Q: The target is the EKC/KEOPS complex subunit cgi121 from Schizosaccharomyces pombe: MILPLFPETQVHVFVYENVSNCAAIHEQLISQNPIYDYAFLDAATILYKKQVYSAIIRALEDRRDEQMKTKTIHSEVILSLSPKTEISSAFRQFSMTKKSKNIVVVKIDSKLTEEEEFERLDKLVEGNRVEFSDEELQKLIDFKVLKKNYKLDPSTLENPLASILSSIALRGYS

The starting nanobody, numbered sequentially along its chain, is: DVQLVESGGGLVQAGGSLRLSCAASGFTFSSYAMYWGRQAPGKGREWVSGISWRGGSTAYASSVKGRFTISRDNAKNTLYLQMNNLKPEDTALYYCAAGLFPYSTDEYDYDYWGQGTQVTVSS

In silico complex, binder last:
Amino acid sequence: MILPLFPETQVHVFVYENVSNCAAIHEQLISQNPIYDYAFLDAATILYKKQVYSAIIRALEDRRDEQMKTKTIHSEVILSLSPKTEISSAFRQFSMTKKSKNIVVVKIDSKLTEEEEFERLDKLVEGNRVEFSDEELQKLIDFKVLKKNYKLDPSTLENPLASILSSIALRGYS
Amino acid sequence: DVQLVESGGGLVQAGGSLRLSCAASGFTFSSYAMYWGRQAPGKGREWVSGISWRGGSTAYASSVKGRFTISRDNAKNTLYLQMNNLKPEDTALYYCAAGLFPYSTDEYDYDYWGQGTQVTVSS
């Protein structure tokens, strides 16, 4: 997918359910293995496609403006999901962990088609690919986690999308 | 009550300039990406320009690139379009729009729309 504001940047997003090897992937990420150069997110924290794309756009905007706070664009996506500026909090709240069961995987600056990138990723992830859609994401979300991460109250739980997107947009500027 | 109210349209000779404004109220302006679109008589809507939440990223249709400049002032809740070197084919109703999704050319991603201001460019 190419974003209109970033016409030279190809982005792919994949969703996997029932992933059996998150611990192995996590070890490779800690080792900074370049084959694993993706953002691995815990799907329990992701409710909307627009949530992921807004974080991607925020990260790309900060890269263009030389305002990135982390060392890679993929780690910046993880930070950009957070309503708060603290890097370690963002990673604890949104990153895939050894205990994660379902994941959302983001590739930025891809030189491959979606199918080609999937073929590479599928060699790394032991799980079932599902569609990146609001329908599938709603099956994988943990609403207790979502509520805690974005500090949603009963009034915002009826339309959490607006609160979530506003949090991503306003982090560090309100 | 969300409102987007455009102003600054009018009649101008080819080669001239106009500055459009879009005054916003009833929502948190700084959390929305903002857009300009236009519709010429007898034609469909055309996306013209978009700007991110804080104005750091902008995009333009190829037909206006280099001649038009989008900007925003979040302290005044106002969106602008500076139009230079106007051509008769720029004649249209110009409208602003707002979307929580930070940028899209897809009208389904826009949440609010203004009524528009007429720009007429004479030869």

A: All structures and binding effects here are computed rather than measured.

Q: What do Arg54→Tyr in the binder's CDR2 loop and Tyr108→Ala in CDR3 do?

A: They are predicted to impair binding. Arg54 forms a salt bridge with target Glu61, hydrogen-bonds to the backbone of target Ala169 and rests against target Tyr173, whereas Tyr108 has no steady contact. The variant cannot be placed reliably. Losing the arginine is a plausible cause, though the mutations are not separated.

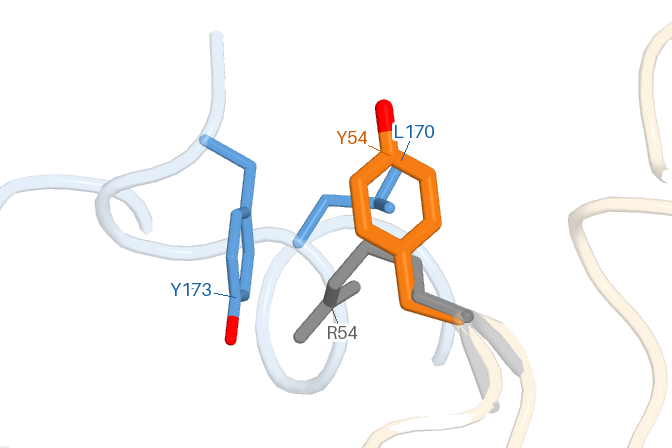
Arg54→Tyr with target Leu170 and Tyr173, the old binder overlaid on the new pose (old side chain gray, new orange, target residues blue). Each close-up shows one of several predicted models, with close polar atoms joined by dashes; the discussion ignores those that don't recur across predictions.

Q: What about Ser104→Tyr with Tyr108→Ala, both in CDR3?

A: Predicted binding is unchanged. Unlike the serine, Tyr104 reaches target Leu5, but binder Tyr103 loses its contact with that leucine, so one ring may simply replace another.

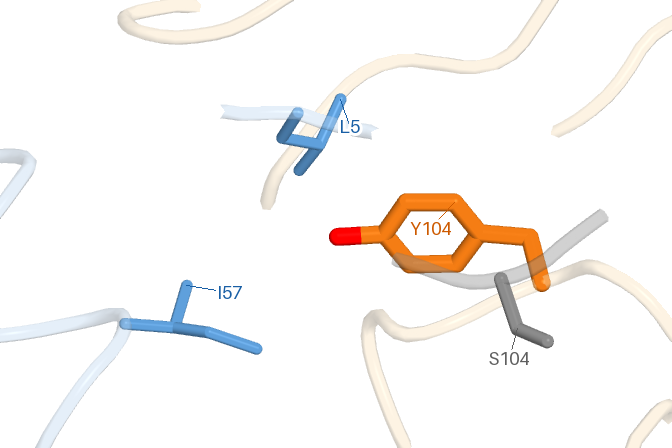
Ser104→Tyr with target Leu5 and Ile57.

Q: And Leu100→Met in CDR3, again with Tyr108→Ala?

A: The pair is predicted to be neutral. Methionine covers target Ala162 and Leu165 as leucine does, suggesting that either hydrophobic chain fits. Binder Ser31 gains a hydrogen bond to target Ser166, with no net benefit.

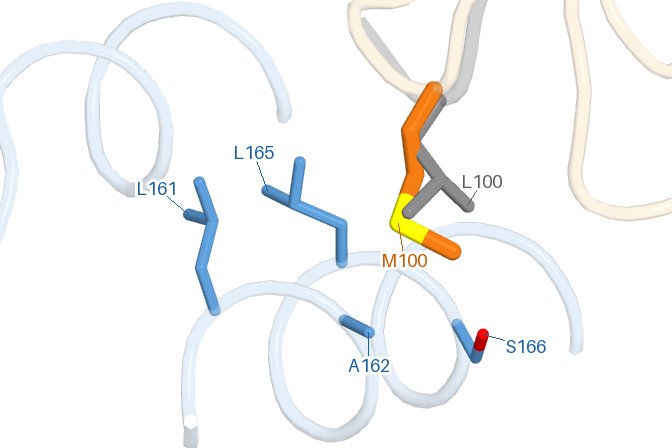
Leu100→Met with target Leu161, Ala162, Leu165 and Ser166.

Q: How does Tyr108→Arg fare alone?

A: It scores above the starting design and becomes the current lead. Neither side chain touches the target steadily, so contacts do not explain the gain.

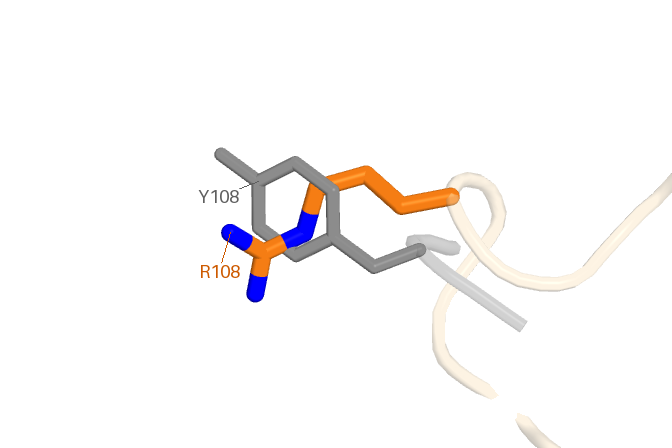
Tyr108→Arg, with no target residue close enough to draw.

Q: What follows from Thr28→Pro in CDR1 with Arg108→Ala?

A: Predicted binding is reduced. Thr28 grazes target Leu170, while proline has no steady contact. Binder Ser31 also loses that leucine, and binder Trp53 loses target Arg58, although new contacts form elsewhere. Proline may distort CDR1, but removing Arg108 could also contribute.

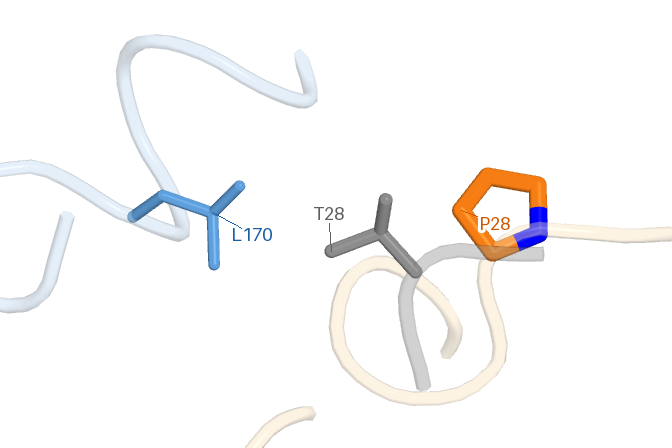
Thr28→Pro with target Leu170.

Q: And Tyr103→Phe in CDR3 with Arg108→Ala?

A: This variant ranks level with the current lead. Without its hydroxyl, the ring keeps its contact with target Leu5 but loses target Pro4.

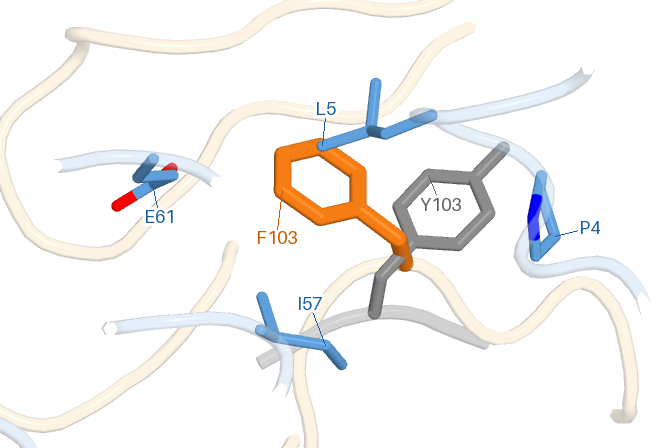
Tyr103→Phe with target Pro4, Leu5, Ile57 and Glu61.

Q: What about Ser52→Thr and Ala59→Ile in CDR2, with Thr105→Glu and Arg108→Ala in CDR3?

A: Predicted binding is improved, and all four enter the current lead. Position 52 trades a hydrogen bond to target Glu61 for contact with target Leu5, which Ile59 also meets more fully than alanine does. Binder Trp53 replaces Ser57 in hydrogen-bonding to target Glu61, and positions 105 and 108 have no steady contact. Better hydrophobic cover of the leucine may help, but no mutation is isolated.

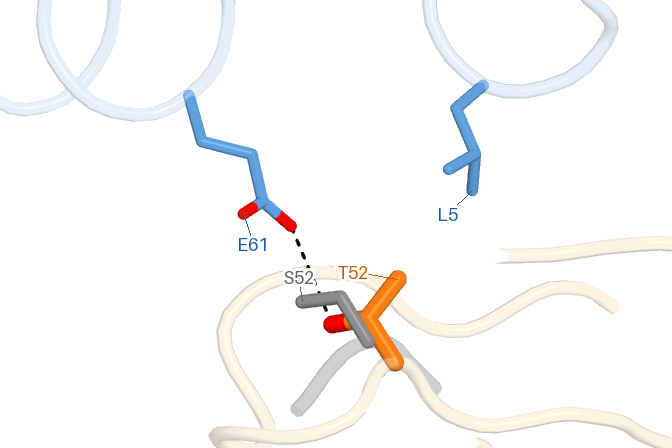
Ser52→Thr with target Leu5 and Glu61.

Q: How do Thr52→Arg, Arg54→Tyr and Ser57→Glu in CDR2 fare?

A: They are predicted to be strongly deleterious. In the current lead, Thr52 touches target Leu5, Arg54 pairs with target Glu61 and Asp62, and Ser57 hydrogen-bonds to target Arg64. The variant has no dependable binding orientation, so crowding and disrupted charge pairing are only possible explanations.

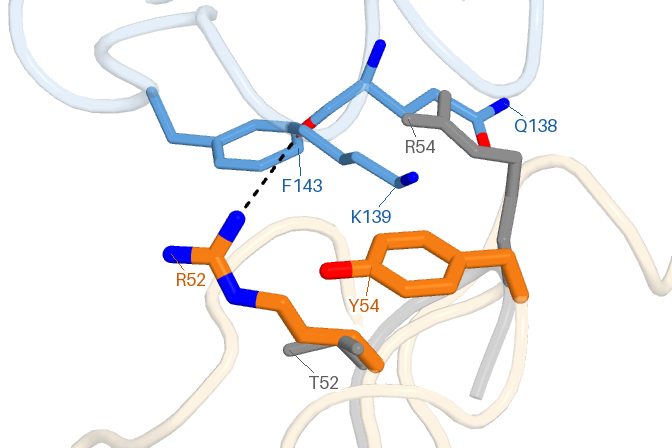
Arg54→Tyr and Thr52→Arg with target Gln138, Lys139 and Phe143, the old binder overlaid on the new pose.

Q: And Thr28→Val, Trp53→Met and Ser57→Glu, across CDR1 and CDR2?

A: The variant scores far below the current lead, and its placement is uncertain. It replaces Thr28, which touches target Leu170, and Trp53, which lies against target Ile168 and Ala169 and hydrogen-bonds to target Glu61. That glutamate might also repel the binder's new Glu57, but the effects cannot be separated.

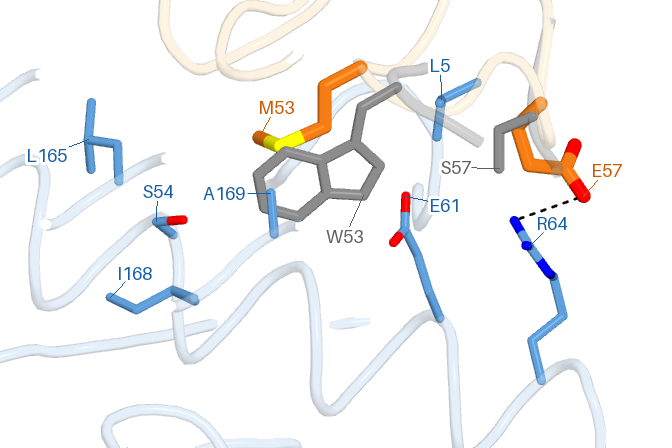
Trp53→Met and Ser57→Glu with target residues including Glu61, Arg64, Ile168 and Ala169.

Q: What do Ser31→Ala, Gly56→Ser, Ile59→Leu and Glu105→Pro do, spread over all three loops?

A: Together they are predicted to be beneficial, and the variant becomes the current lead. Ala31 keeps target Ser166 and adds target Leu170, a suitable partner for a methyl group. Ser56 hydrogen-bonds to target Arg64, which glycine only brushes. Leu59 reaches target Pro4 as well as Leu5, while position 105 still has no steady contact. Any of these may contribute.

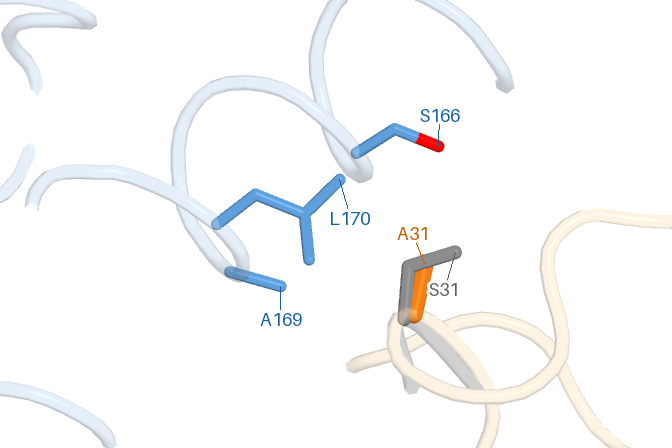
Ser31→Ala with target Ser166, Ala169 and Leu170.

Q: What about Gly55→Ser in CDR2 with Pro105→Thr?

A: This ranks slightly lower. Thr105 gains contact with target Pro4, and neither residue at binder position 55 engages the target, so contacts leave the small drop unexplained.

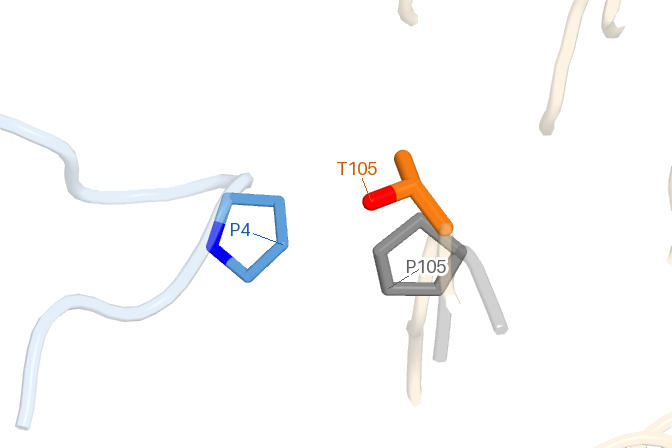
Pro105→Thr with target Pro4.

Q: And Gly55→Asp with Pro105→Thr?

A: Predicted binding is essentially unchanged. Neither position contacts the target steadily, before or after. Binder Arg54 loses a hydrogen bond to target Tyr173, and binder Phe101 loses target Ile57, at no evident cost.

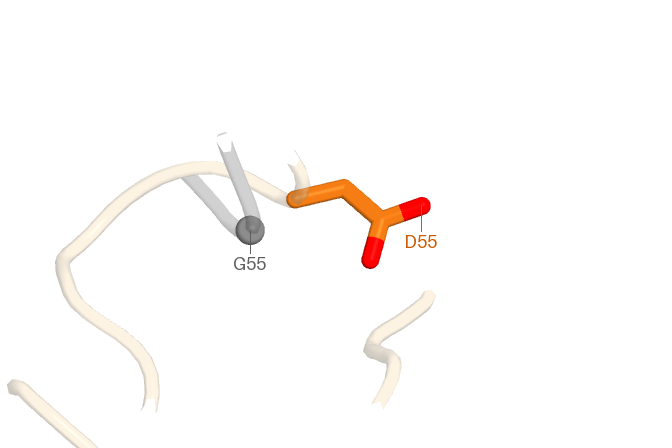
Gly55→Asp, with no target residue close enough to draw.

Q: How about Ser56→Met in CDR2 with Asp109→Tyr in CDR3?

A: The pair is predicted to be deleterious. Met56 keeps the backbone hydrogen bond to target Arg64 but loses the side-chain one. Tyr109 lies against target Lys50, where aspartate forms a salt bridge. Losing that charge pair is a plausible cost, though it is not isolated.

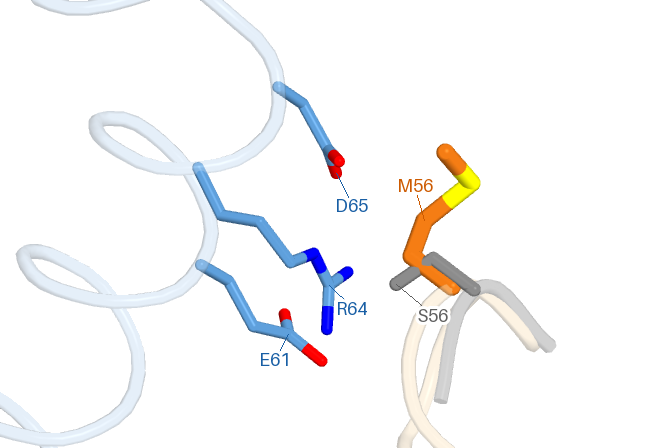
Ser56→Met with target Glu61, Arg64 and Asp65.

Q: What happens when Tyr103→Phe accompanies Pro105→Thr?

A: Predicted binding is greatly improved, and both join the current lead. Phe103 touches target Leu5 as tyrosine does, and Thr105 adds target Pro4. Binder Arg54 gains a hydrogen bond to the backbone of target Ala169 but loses its bonds to target Asp62 and Tyr173, and binder Ser56 loses its side-chain bond to target Arg64. A less polar ring may suit the leucine, yet neither mutation brings a gain in its earlier combinations, and the contacts do not explain one this large.

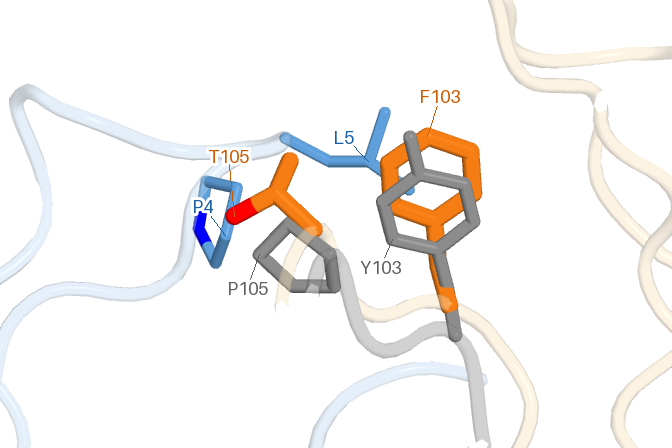
Tyr103→Phe and Pro105→Thr with target Pro4 and Leu5.

Q: And Gly55→Ser, Ser56→Arg and Ala108→Ser?

A: The variant scores below the current lead. Ser56 hydrogen-bonds to target Glu61 and Arg64, while the longer Arg56 also forms salt bridges with target Asp62 and Asp65 and a hydrogen bond to target Gln67. However, its charge sits near target Arg64, and binder Thr28 and Arg54 lose their links to target Leu170 and Ala169, respectively. Positions 55 and 108 have no steady contact.

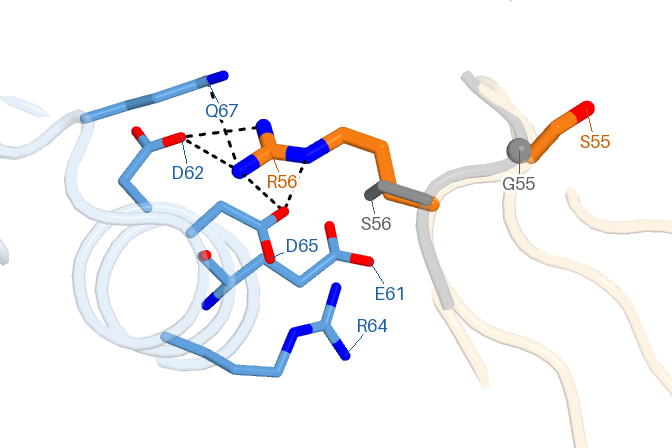
Ser56→Arg and Gly55→Ser with target Glu61, Asp62, Arg64, Asp65 and Gln67.

Q: What does Pro102→Thr in CDR3 do on its own?

A: Predicted binding is sharply reduced. Proline sits against Ser54 and Ile57 on a target helix, whereas threonine meets target Lys50 instead. Despite some new contacts elsewhere, binder Thr28 and Ala31 lose target Leu170, and binder Thr52 loses a hydrogen bond to target Glu61. The rigid proline ring probably both fits the helix and holds the loop in shape.

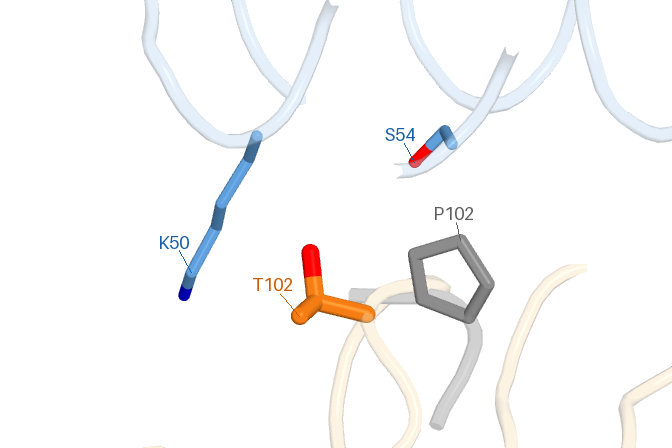
Pro102→Thr with target Lys50 and Ser54, the old binder overlaid on the new pose.

Q: What about Gly50→Ala in CDR2 with Ser56→Arg and Ala108→Ser?

A: These are predicted to be neutral, so the current lead stays. Arg56 again pairs with target Asp62 and Asp65 while lying near target Arg64, and binder positions 50 and 108 make no steady contact. Repulsion and the cost of burying charge may offset the salt bridges. Comparison with the other Arg56 variant hints that Ser55 is unfavorable, although Ala50 could instead be compensating.

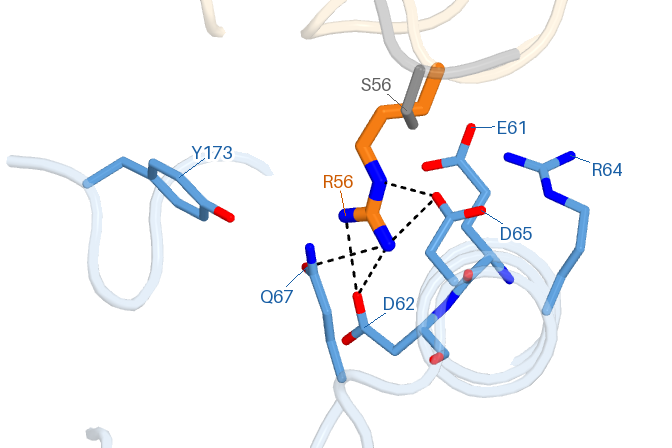
Ser56→Arg with target Glu61, Asp62, Arg64, Asp65, Gln67 and Tyr173.

Q: Which design ranks highest overall?

A: It is the current lead: DVQLVESGGGLVQAGGSLRLSCAASGFTFSAYAMYWGRQAPGKGREWVSGITWRGSSTLYASSVKGRFTISRDNAKNTLYLQMNNLKPEDTALYYCAAGLFPFSTDEADYDYWGQGTQVTVSS

It scores far above the starting design and has a confidently predicted interface. It carries Ser31→Ala, Ser52→Thr, Gly56→Ser, Ala59→Leu, Tyr103→Phe and Tyr108→Ala, with position 105 back at its original threonine.

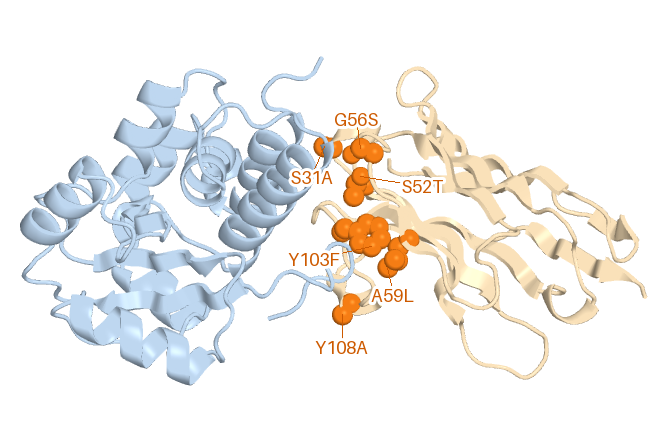
The whole final complex, with the target pale blue, the binder pale orange and the side chains that differ from the start as orange spheres.

Q: What does this target want from a binder?

A: The predictions favor a hydrophobic stretch in CDR3: leucine or methionine at 100 against target Ala162 and Leu165, Phe101 against target Tyr53 and Ile57, and, best supported of all, Pro102 against target Ser54 and Ile57. They also favor covering target Pro4 and Leu5, here with binder Thr105 and Phe103, and meeting target Leu170 with the small Thr28 and Ala31.

In CDR2, the favored pattern is Trp53 against target Ile168 and Ala169, Arg54 reaching the target's Ala169 backbone and Tyr173, and small hydroxyl-bearing residues at 52, 56 and 57 around target Glu61 and Arg64. An aspartate at binder position 109 complements target Lys50.

The clearest thing to avoid is threonine at 102. Variants that replace Trp53, Arg54 or Asp109, or introduce Pro28, Arg52, Ser55 or Glu57, also rank lower, though each carries other mutations too. Extra contacts alone are no guarantee, since neither Arg56 variant improves predicted binding despite its added salt bridges.